The surface covered by this binder is a patch of loops and neighbouring helices, where exposed tyrosines and a proline lie among charged side chains. It belongs to a glutaredoxin domain-containing protein from Spizellomycetales, and the sequence shown may be just one domain of that protein.

Target: MAKPDNVVCEDGVCHIDFSKNKKAAASSSSQSDVSKQVEDAIAKHKVLIYSKTYCPYCDKAKALLKSKNVNYEIIELDTVKDGEKMHAHLKELSGQTTVPNIYINGKHIGGCSDLIELDQSGELDKLLQ

Starting design, a helical minibinder of 63 residues: SSAYYAGFQLMKRLSREHGLFGPDGDIDANRRFVAEALAQGDPEEARRTFMRLYRYVMRKLAQ

Predicted complex (target, then binder):
Amino acid sequence: MAKPDNVVCEDGVCHIDFSKNKKAAASSSSQSDVSKQVEDAIAKHKVLIYSKTYCPYCDKAKALLKSKNVNYEIIELDTVKDGEKMHAHLKELSGQTTVPNIYINGKHIGGCSDLIELDQSGELDKLLQ
Amino acid sequence: SSAYYAGFQLMKRLSREHGLFGPDGDIDANRRFVAEALAQGDPEEARRTFMRLYRYVMRKLAQ
Repeated sequence: MAKPDNVVCEDGVCHIDFSKNKKAAASSSSQSDVSKQVEDAIAKHKVLIYSKTYCPYCDKAKALLKSKNVNYEIIELDTVKDGEKMHAHLKELSGQTTVPNIYINGKHIGGCSDLIELDQSGELDKLLQ
Repeated sequence: SSAYYAGFQLMKRLSREHGLFGPDGDIDANRRFVAEALAQGDPEEARRTFMRLYRYVMRKLAQ
């Protein structure tokens, strides 16, 4: 019963499990390509939220920005191609490991609490104009 | 001391055992939000928030 970590057994018959890793590699971009995509998106969109679909603080940030009637872009790291590589670059670029990870005018704002603080001080409205 | 303690510990264990994307930070953030929702007297929001992450983790394990 020599079953390396990449071996998948079905009905007692084992085979090498390449389906997830091979499909990810076949459809995956290089880290340098993904890092450029992240930086291009930050530069392209006035308001950009990196998010995950199950993230409750992301919901709060989205609701706050929706209340401002501004256009904003959402990238759901848990659903997009290469989301893990995008998240890795965001950690390196911003120093923030969590979502939401918010950029306005190409500048790192932070997470949900940072956005709320900016709103409460009146500075968010200035940034959005 | 959260009513959801066992569920968070299970998610952490399964995520580590299966190498899931971003497990510890996401689980800790969810736990914090759930605790805040319970402290504010909103157990429905706490349950909904916990179950969203729990179902997500279980779906990833099935893939």

All structures and outcomes here are computed predictions, untested by experiment. Each mutant of the binder is made from the best design so far and compared with it.

Does F21→K/A29→V/R32→W improve predicted binding to the target?

Prediction: No, it is a large regression. Binder F21, in a loop, originally rests against target E84, while A29 and R32 in helix 2 only graze target Y57. The mutant cannot be placed reliably on the target, so its contacts are unknown, and no single mutation can be blamed.

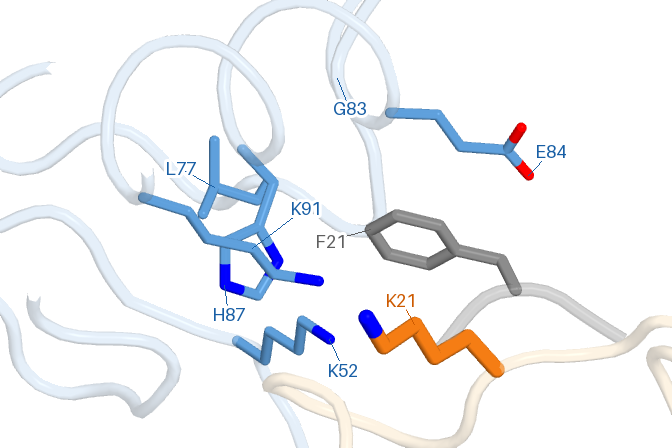
F21→K laid onto the earlier pose near target L77, E84 and H87, with the old side chain gray, the new one orange and target residues blue. Here and below, any dashes link polar atoms that lie close in one sampled model; the text goes by what most predictions agree on, which may be fewer bonds.

True or false: R32→L/T49→V/R52→M would cost the binder some of its predicted binding.

Prediction: True, much binding is lost. In helix 3, binder R52 forms a salt bridge with target D59, hydrogen-bonds to the backbone of target T53 and lies against target Y54. Uncharged methionine keeps only the Y54 contact. Position 49 still meets target P56, and position 32 has little contact to lose, so the missing polar bonds are the likeliest cause.

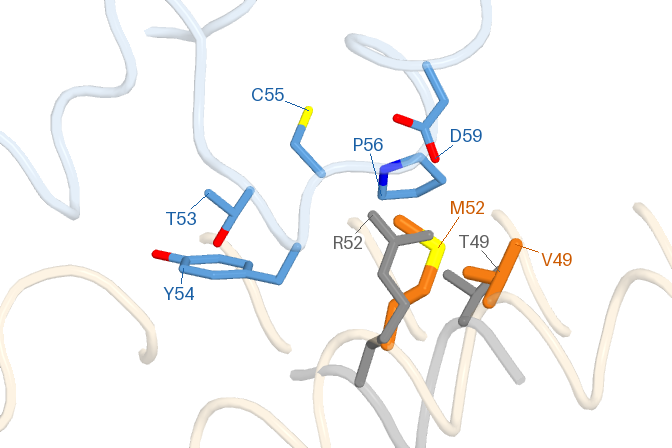
R52→M and T49→V beside target T53, Y54, P56 and D59.

What's the computed binding outcome of S15→A/G25→E/V57→I?

Prediction: An improvement, and this becomes the best design so far. Binder positions 15 and 57, in helices 1 and 3, make no lasting target contact before or after. In helix 2, E25 just reaches target T97, which glycine does not. These contacts do little to explain the gain.

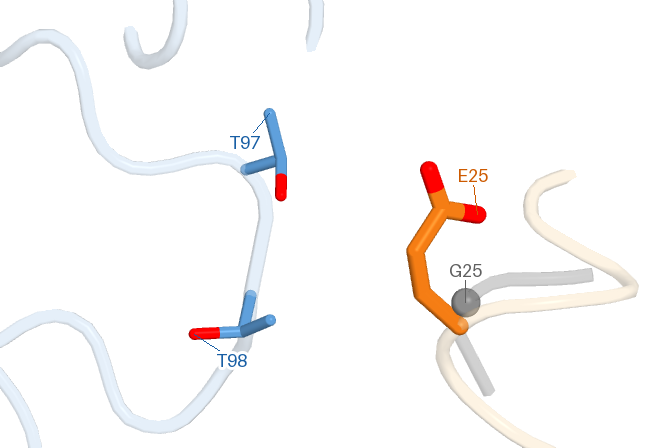
G25→E near target T97 and T98.

Could you tell me whether E36→L improves this binder's predicted affinity?

Prediction: No, affinity drops. Binder E36, in helix 2, hydrogen-bonds to target Y57. Leucine has no polar group for that bond and makes no stable contact, and binder A29 also loses its contact with Y57. The glutamate, which stays, probably helps seat the helix against this tyrosine.

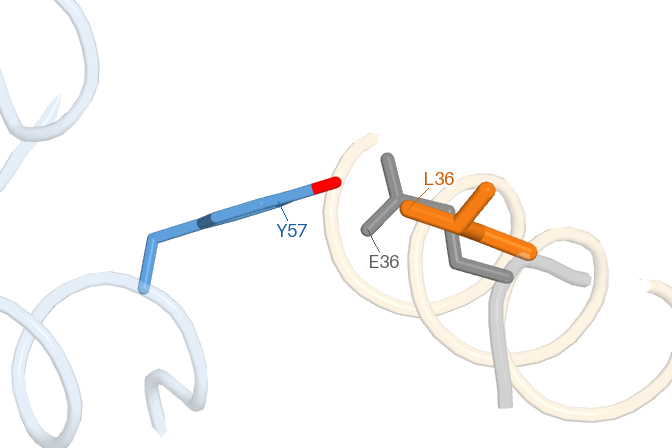
E36→L beside target Y57.

Is A3→S/Q9→E/D26→E harmful or helpful?

Prediction: Harmful, apparently. Binder positions 3 and 9, in helix 1, do not engage the target. At position 26 in helix 2, glutamate keeps aspartate's salt bridge to target K52 and hydrogen bond to target Y54. The pose shifts, however, and binder E25 gains a hydrogen bond to target T97. The longer side chain may need a less favorable placement to make the same bonds, though its effect is not isolated.

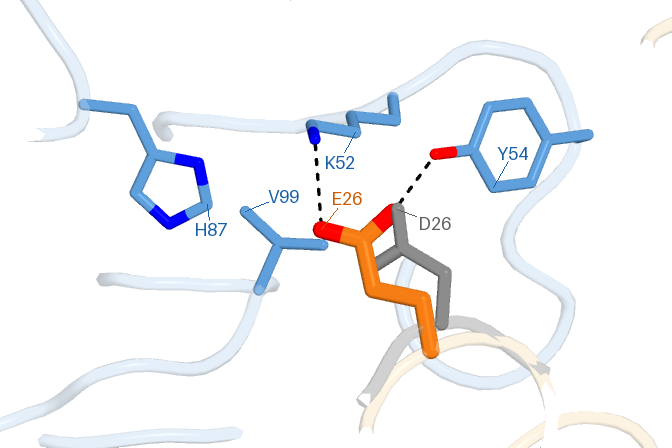
D26→E with target K52, Y54 and H87.

Would you expect E25→N to loosen this binder's hold on the target?

Prediction: No, the hold is about the same, and E25 stays. Asparagine gives up a faint contact with target T97. Binder F21 gains contact with target Y54, while binder R52 loses a hydrogen bond to that residue's backbone. A negative charge at position 25 seems dispensable.

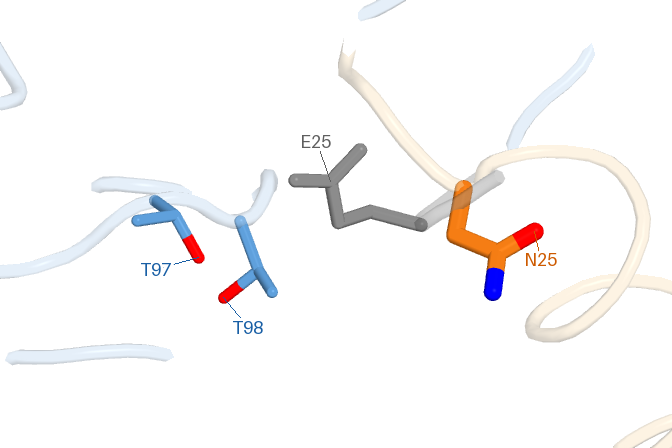
E25→N near target T97 and T98.

Does the F21→H/E25→P/L53→F mutant represent an improvement in modelled binding?

Prediction: No, it is a severe regression. Binder positions 21 and 25 lose marginal contacts with target E84 and T97, respectively. Position 53 in helix 3 still leans on target Y54, and binder N30 gains contact with target P56. Such small changes do not explain the drop; proline may disturb helix 2, or phenylalanine may fit poorly.

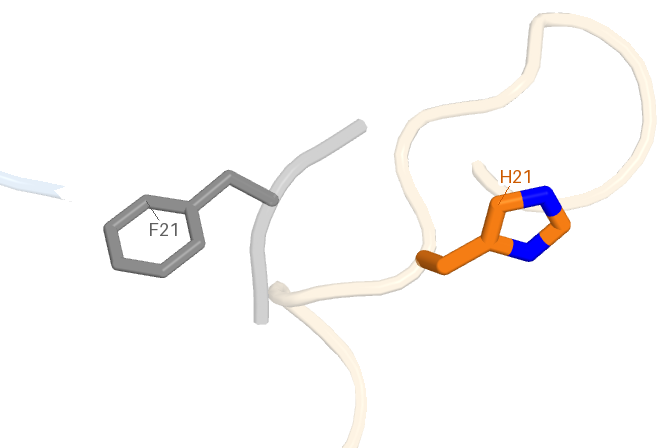
F21→H, with the old binder laid onto the new pose and no target residue near enough to draw.

True or false: F21→L/E25→D/R52→K would weaken predicted binding.

Prediction: False; binding is retained at about the same level, and the mutations are not adopted. Lysine at binder position 52 preserves the salt bridge to target D59 and the contact with target Y54, while its hydrogen bond moves from the backbone of Y54 to that of T53. Binder L21 trades a faint touch on target E84 for packing against Y54, and D25 still skims target T97. Either positive side chain appears to serve at position 52.

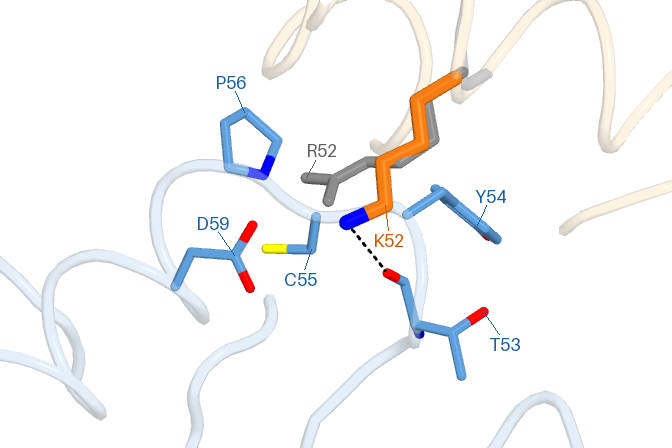
R52→K with target T53, Y54 and D59.

What's the modelled binding outcome of F21→Y/P43→E/E45→L?

Prediction: An improvement, and all three mutations are carried forward. Where binder F21 only brushes target E84, tyrosine nestles among target K52, L77, E84 and H87 and hydrogen-bonds to H87. Its hydroxyl plausibly anchors the ring in this partly polar site. Positions 43 and 45 in helix 3 make no consistent target contact, so Y21 is the likely contributor, although it is not tested alone.

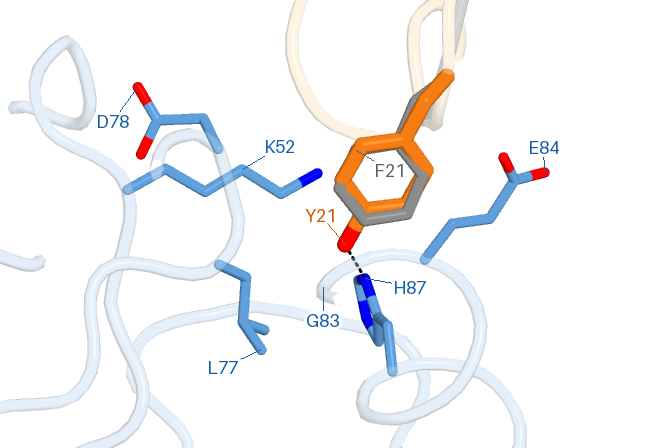
F21→Y among target K52, L77, E84 and H87.

Could you tell me whether G22→V improves the computed affinity?

Prediction: Yes, affinity improves, and V22 joins the best design so far. Glycine in this binder loop scarcely reaches target K52, whereas valine sets a nonpolar side chain against target Y54. Target D78 also gains a contact from binder Y21 and a hydrogen bond from binder Y56. Valine may both cover the target's ring and steady the loop.

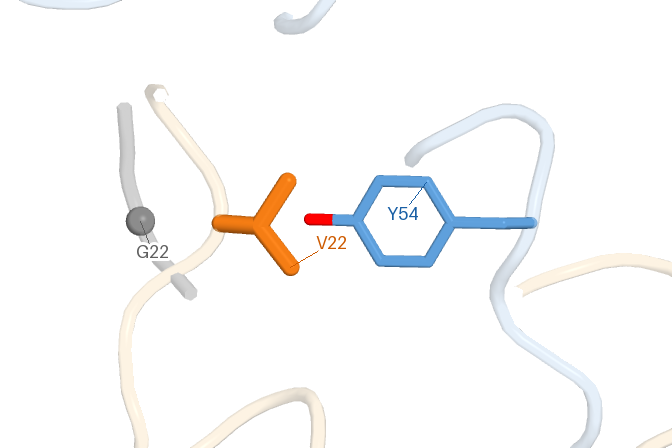
G22→V beside target Y54, with the old binder laid onto the new pose.

Is P23→M/D26→N/R52→Q harmful or helpful?

Prediction: Very harmful, apparently. Binder N26 still hydrogen-bonds to target K52 and Y54, and binder Q52 bonds to the backbone of target T53. Both amides are neutral, though, so the salt bridges to target K52 and D59 vanish. Loop position 23 loses only glancing contacts. This suggests that hydrogen bonds cannot replace the charge pairs, but the individual costs are unresolved.

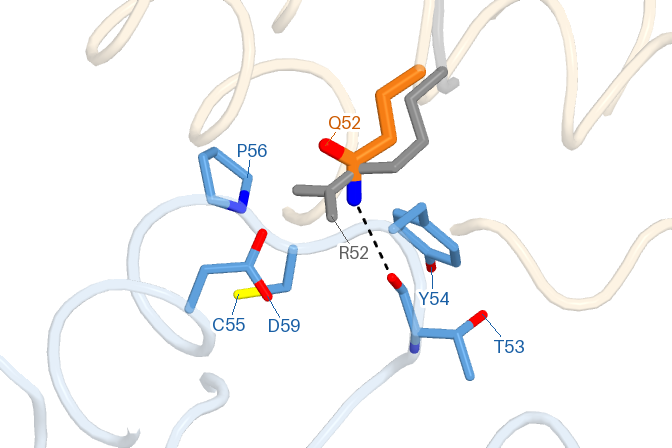
R52→Q with target T53, Y54 and D59.

Would you expect F33→K to loosen the binder's hold?

Prediction: Yes, it loosens greatly. Binder F33, in helix 2, spreads across target P56, Y57 and K60, and its backbone hydrogen-bonds to Y57. Lysine still touches P56 and Y57 but loses that bond and the K60 contact. A flexible chain probably covers this patch less well than a ring, and its charge may be repelled by K60.

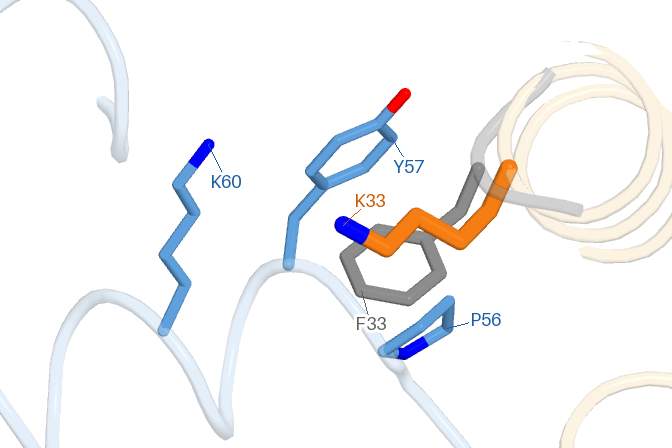
F33→K beside target P56, Y57 and K60.

Does Y21→N/D26→P/E36→A improve predicted binding?

Prediction: No, it is a large regression. Binder N21 engages only target E84, leaving the rest of tyrosine's site. P26 loses the salt bridge to target K52 and the hydrogen bond to target Y54, and binder positions 36 and 29 both let go of target Y57. New contacts from binder N30 to target Y54 and P56 apparently cannot offset these combined losses.

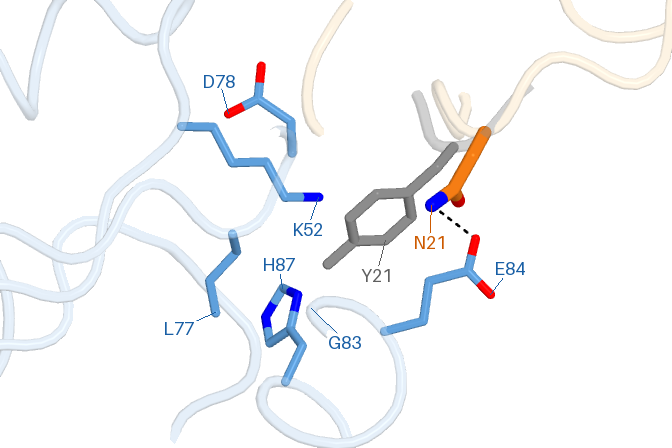
Y21→N among target K52, L77, D78, E84 and H87.

True or false: R52→K alone would cost the binder some predicted binding.

Prediction: False; binding is essentially unchanged, and arginine stays. Like arginine, lysine lies along target Y54 and pairs with target D59, and it adds a hydrogen bond to the backbone of target T53. This supports the idea that a long, positive side chain is what matters here.

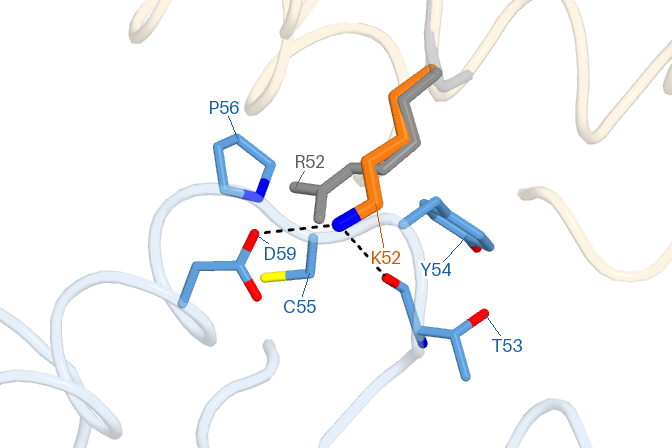
R52→K beside target T53, Y54, P56 and D59.

What's the expected binding outcome of D26→T?

Prediction: A large reduction. Threonine hydrogen-bonds to target K52 and touches target Y54, but lacks aspartate's salt bridge to the former and hydrogen bond to the latter. Binder N30 gains contact with target P56. The result points to the carboxylate, which can engage both partners at once, as the valuable feature.

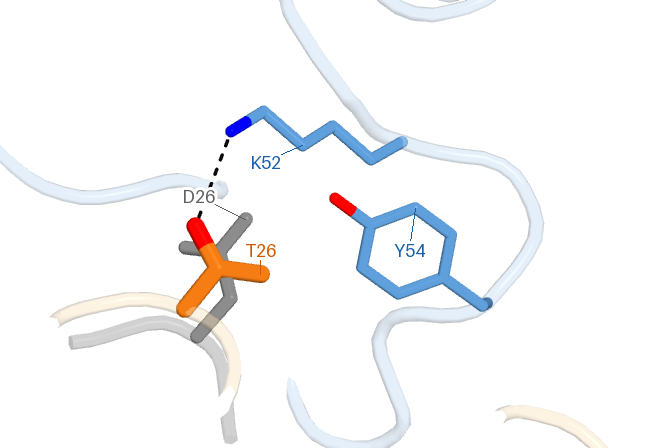
D26→T with target K52 and Y54.

Could you tell me whether F33→T/R52→Q/L53→E improves the modelled affinity?

Prediction: No, affinity drops sharply. No dependable pose emerges, so the new contacts are unknown. The mutations remove the ring covering target P56 and Y57, neutralize the partner of target D59, and put a charge where leucine meets target Y54. Any of these could contribute.

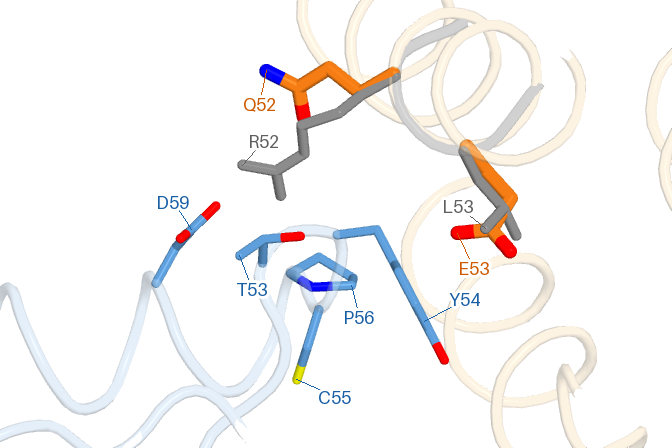
R52→Q and L53→E laid onto the earlier pose near target Y54, P56 and D59.

Is N30→Y harmful or helpful?

Prediction: Strongly harmful, apparently. Binder N30, in helix 2, only grazes target Y54 and P56. Tyrosine presses against both and hydrogen-bonds to the Y54 backbone, and binder R52 gains a bond to the backbone of target T53. However, binder Y56 loses its packing against target D78. The contacts alone do not explain so large a drop; the bulky ring may crowd the interface.

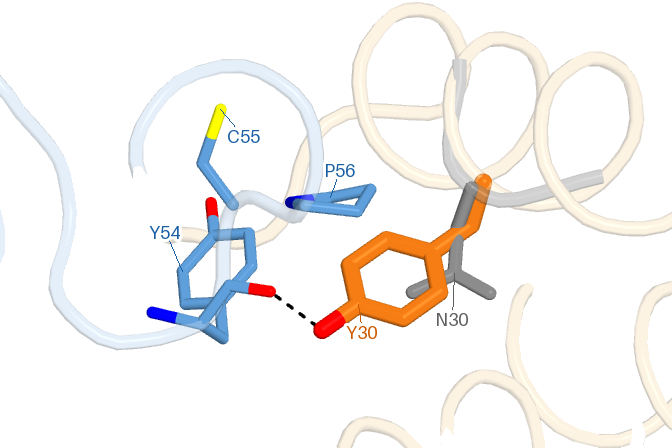
N30→Y beside target Y54, C55 and P56.

The best design overall carries S15→A/F21→Y/G22→V/G25→E/P43→E/E45→L/V57→I. It is predicted to bind far better than the starting design, and its interface is modelled with confidence.

Final design: SSAYYAGFQLMKRLAREHGLYVPDEDIDANRRFVAEALAQGDEELARRTFMRLYRYIMRKLAQ

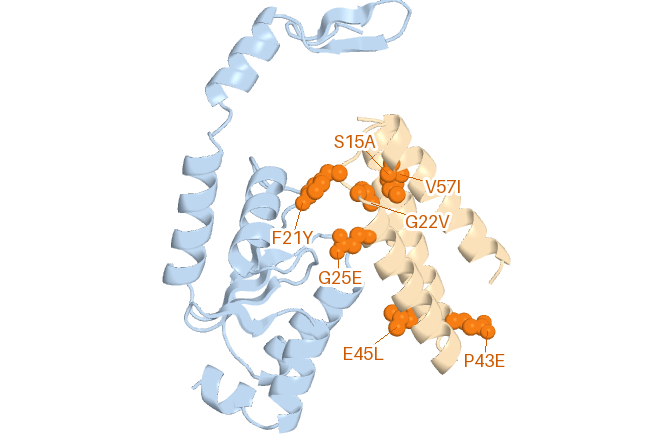
The final complex, with the target pale blue, the binder pale orange and side chains that differ from the start as orange spheres.

The predictions favor a binder that surrounds target Y54 and makes a salt bridge on either side of it. Aspartate at binder position 26 pairs with target K52, and arginine or lysine at binder position 52 pairs with target D59. Valine at 22 adds nonpolar cover for Y54 alongside binder L53 and Y56, neither of which is varied alone. Phenylalanine at 33 and glutamate at 36 suit the patch around target Y57, while tyrosine at 21 appears to suit the site beside target L77, E84 and H87.

Binder position 25 tolerates several polar side chains. The predictions argue against neutral replacements at 26 or 52, lysine at 33, leucine at 36 and a bulky tyrosine at 30, even though that ring adds contacts. Less certainly, since these changes come with other mutations, they also discourage lengthening D26 to glutamate or putting proline into helix 2.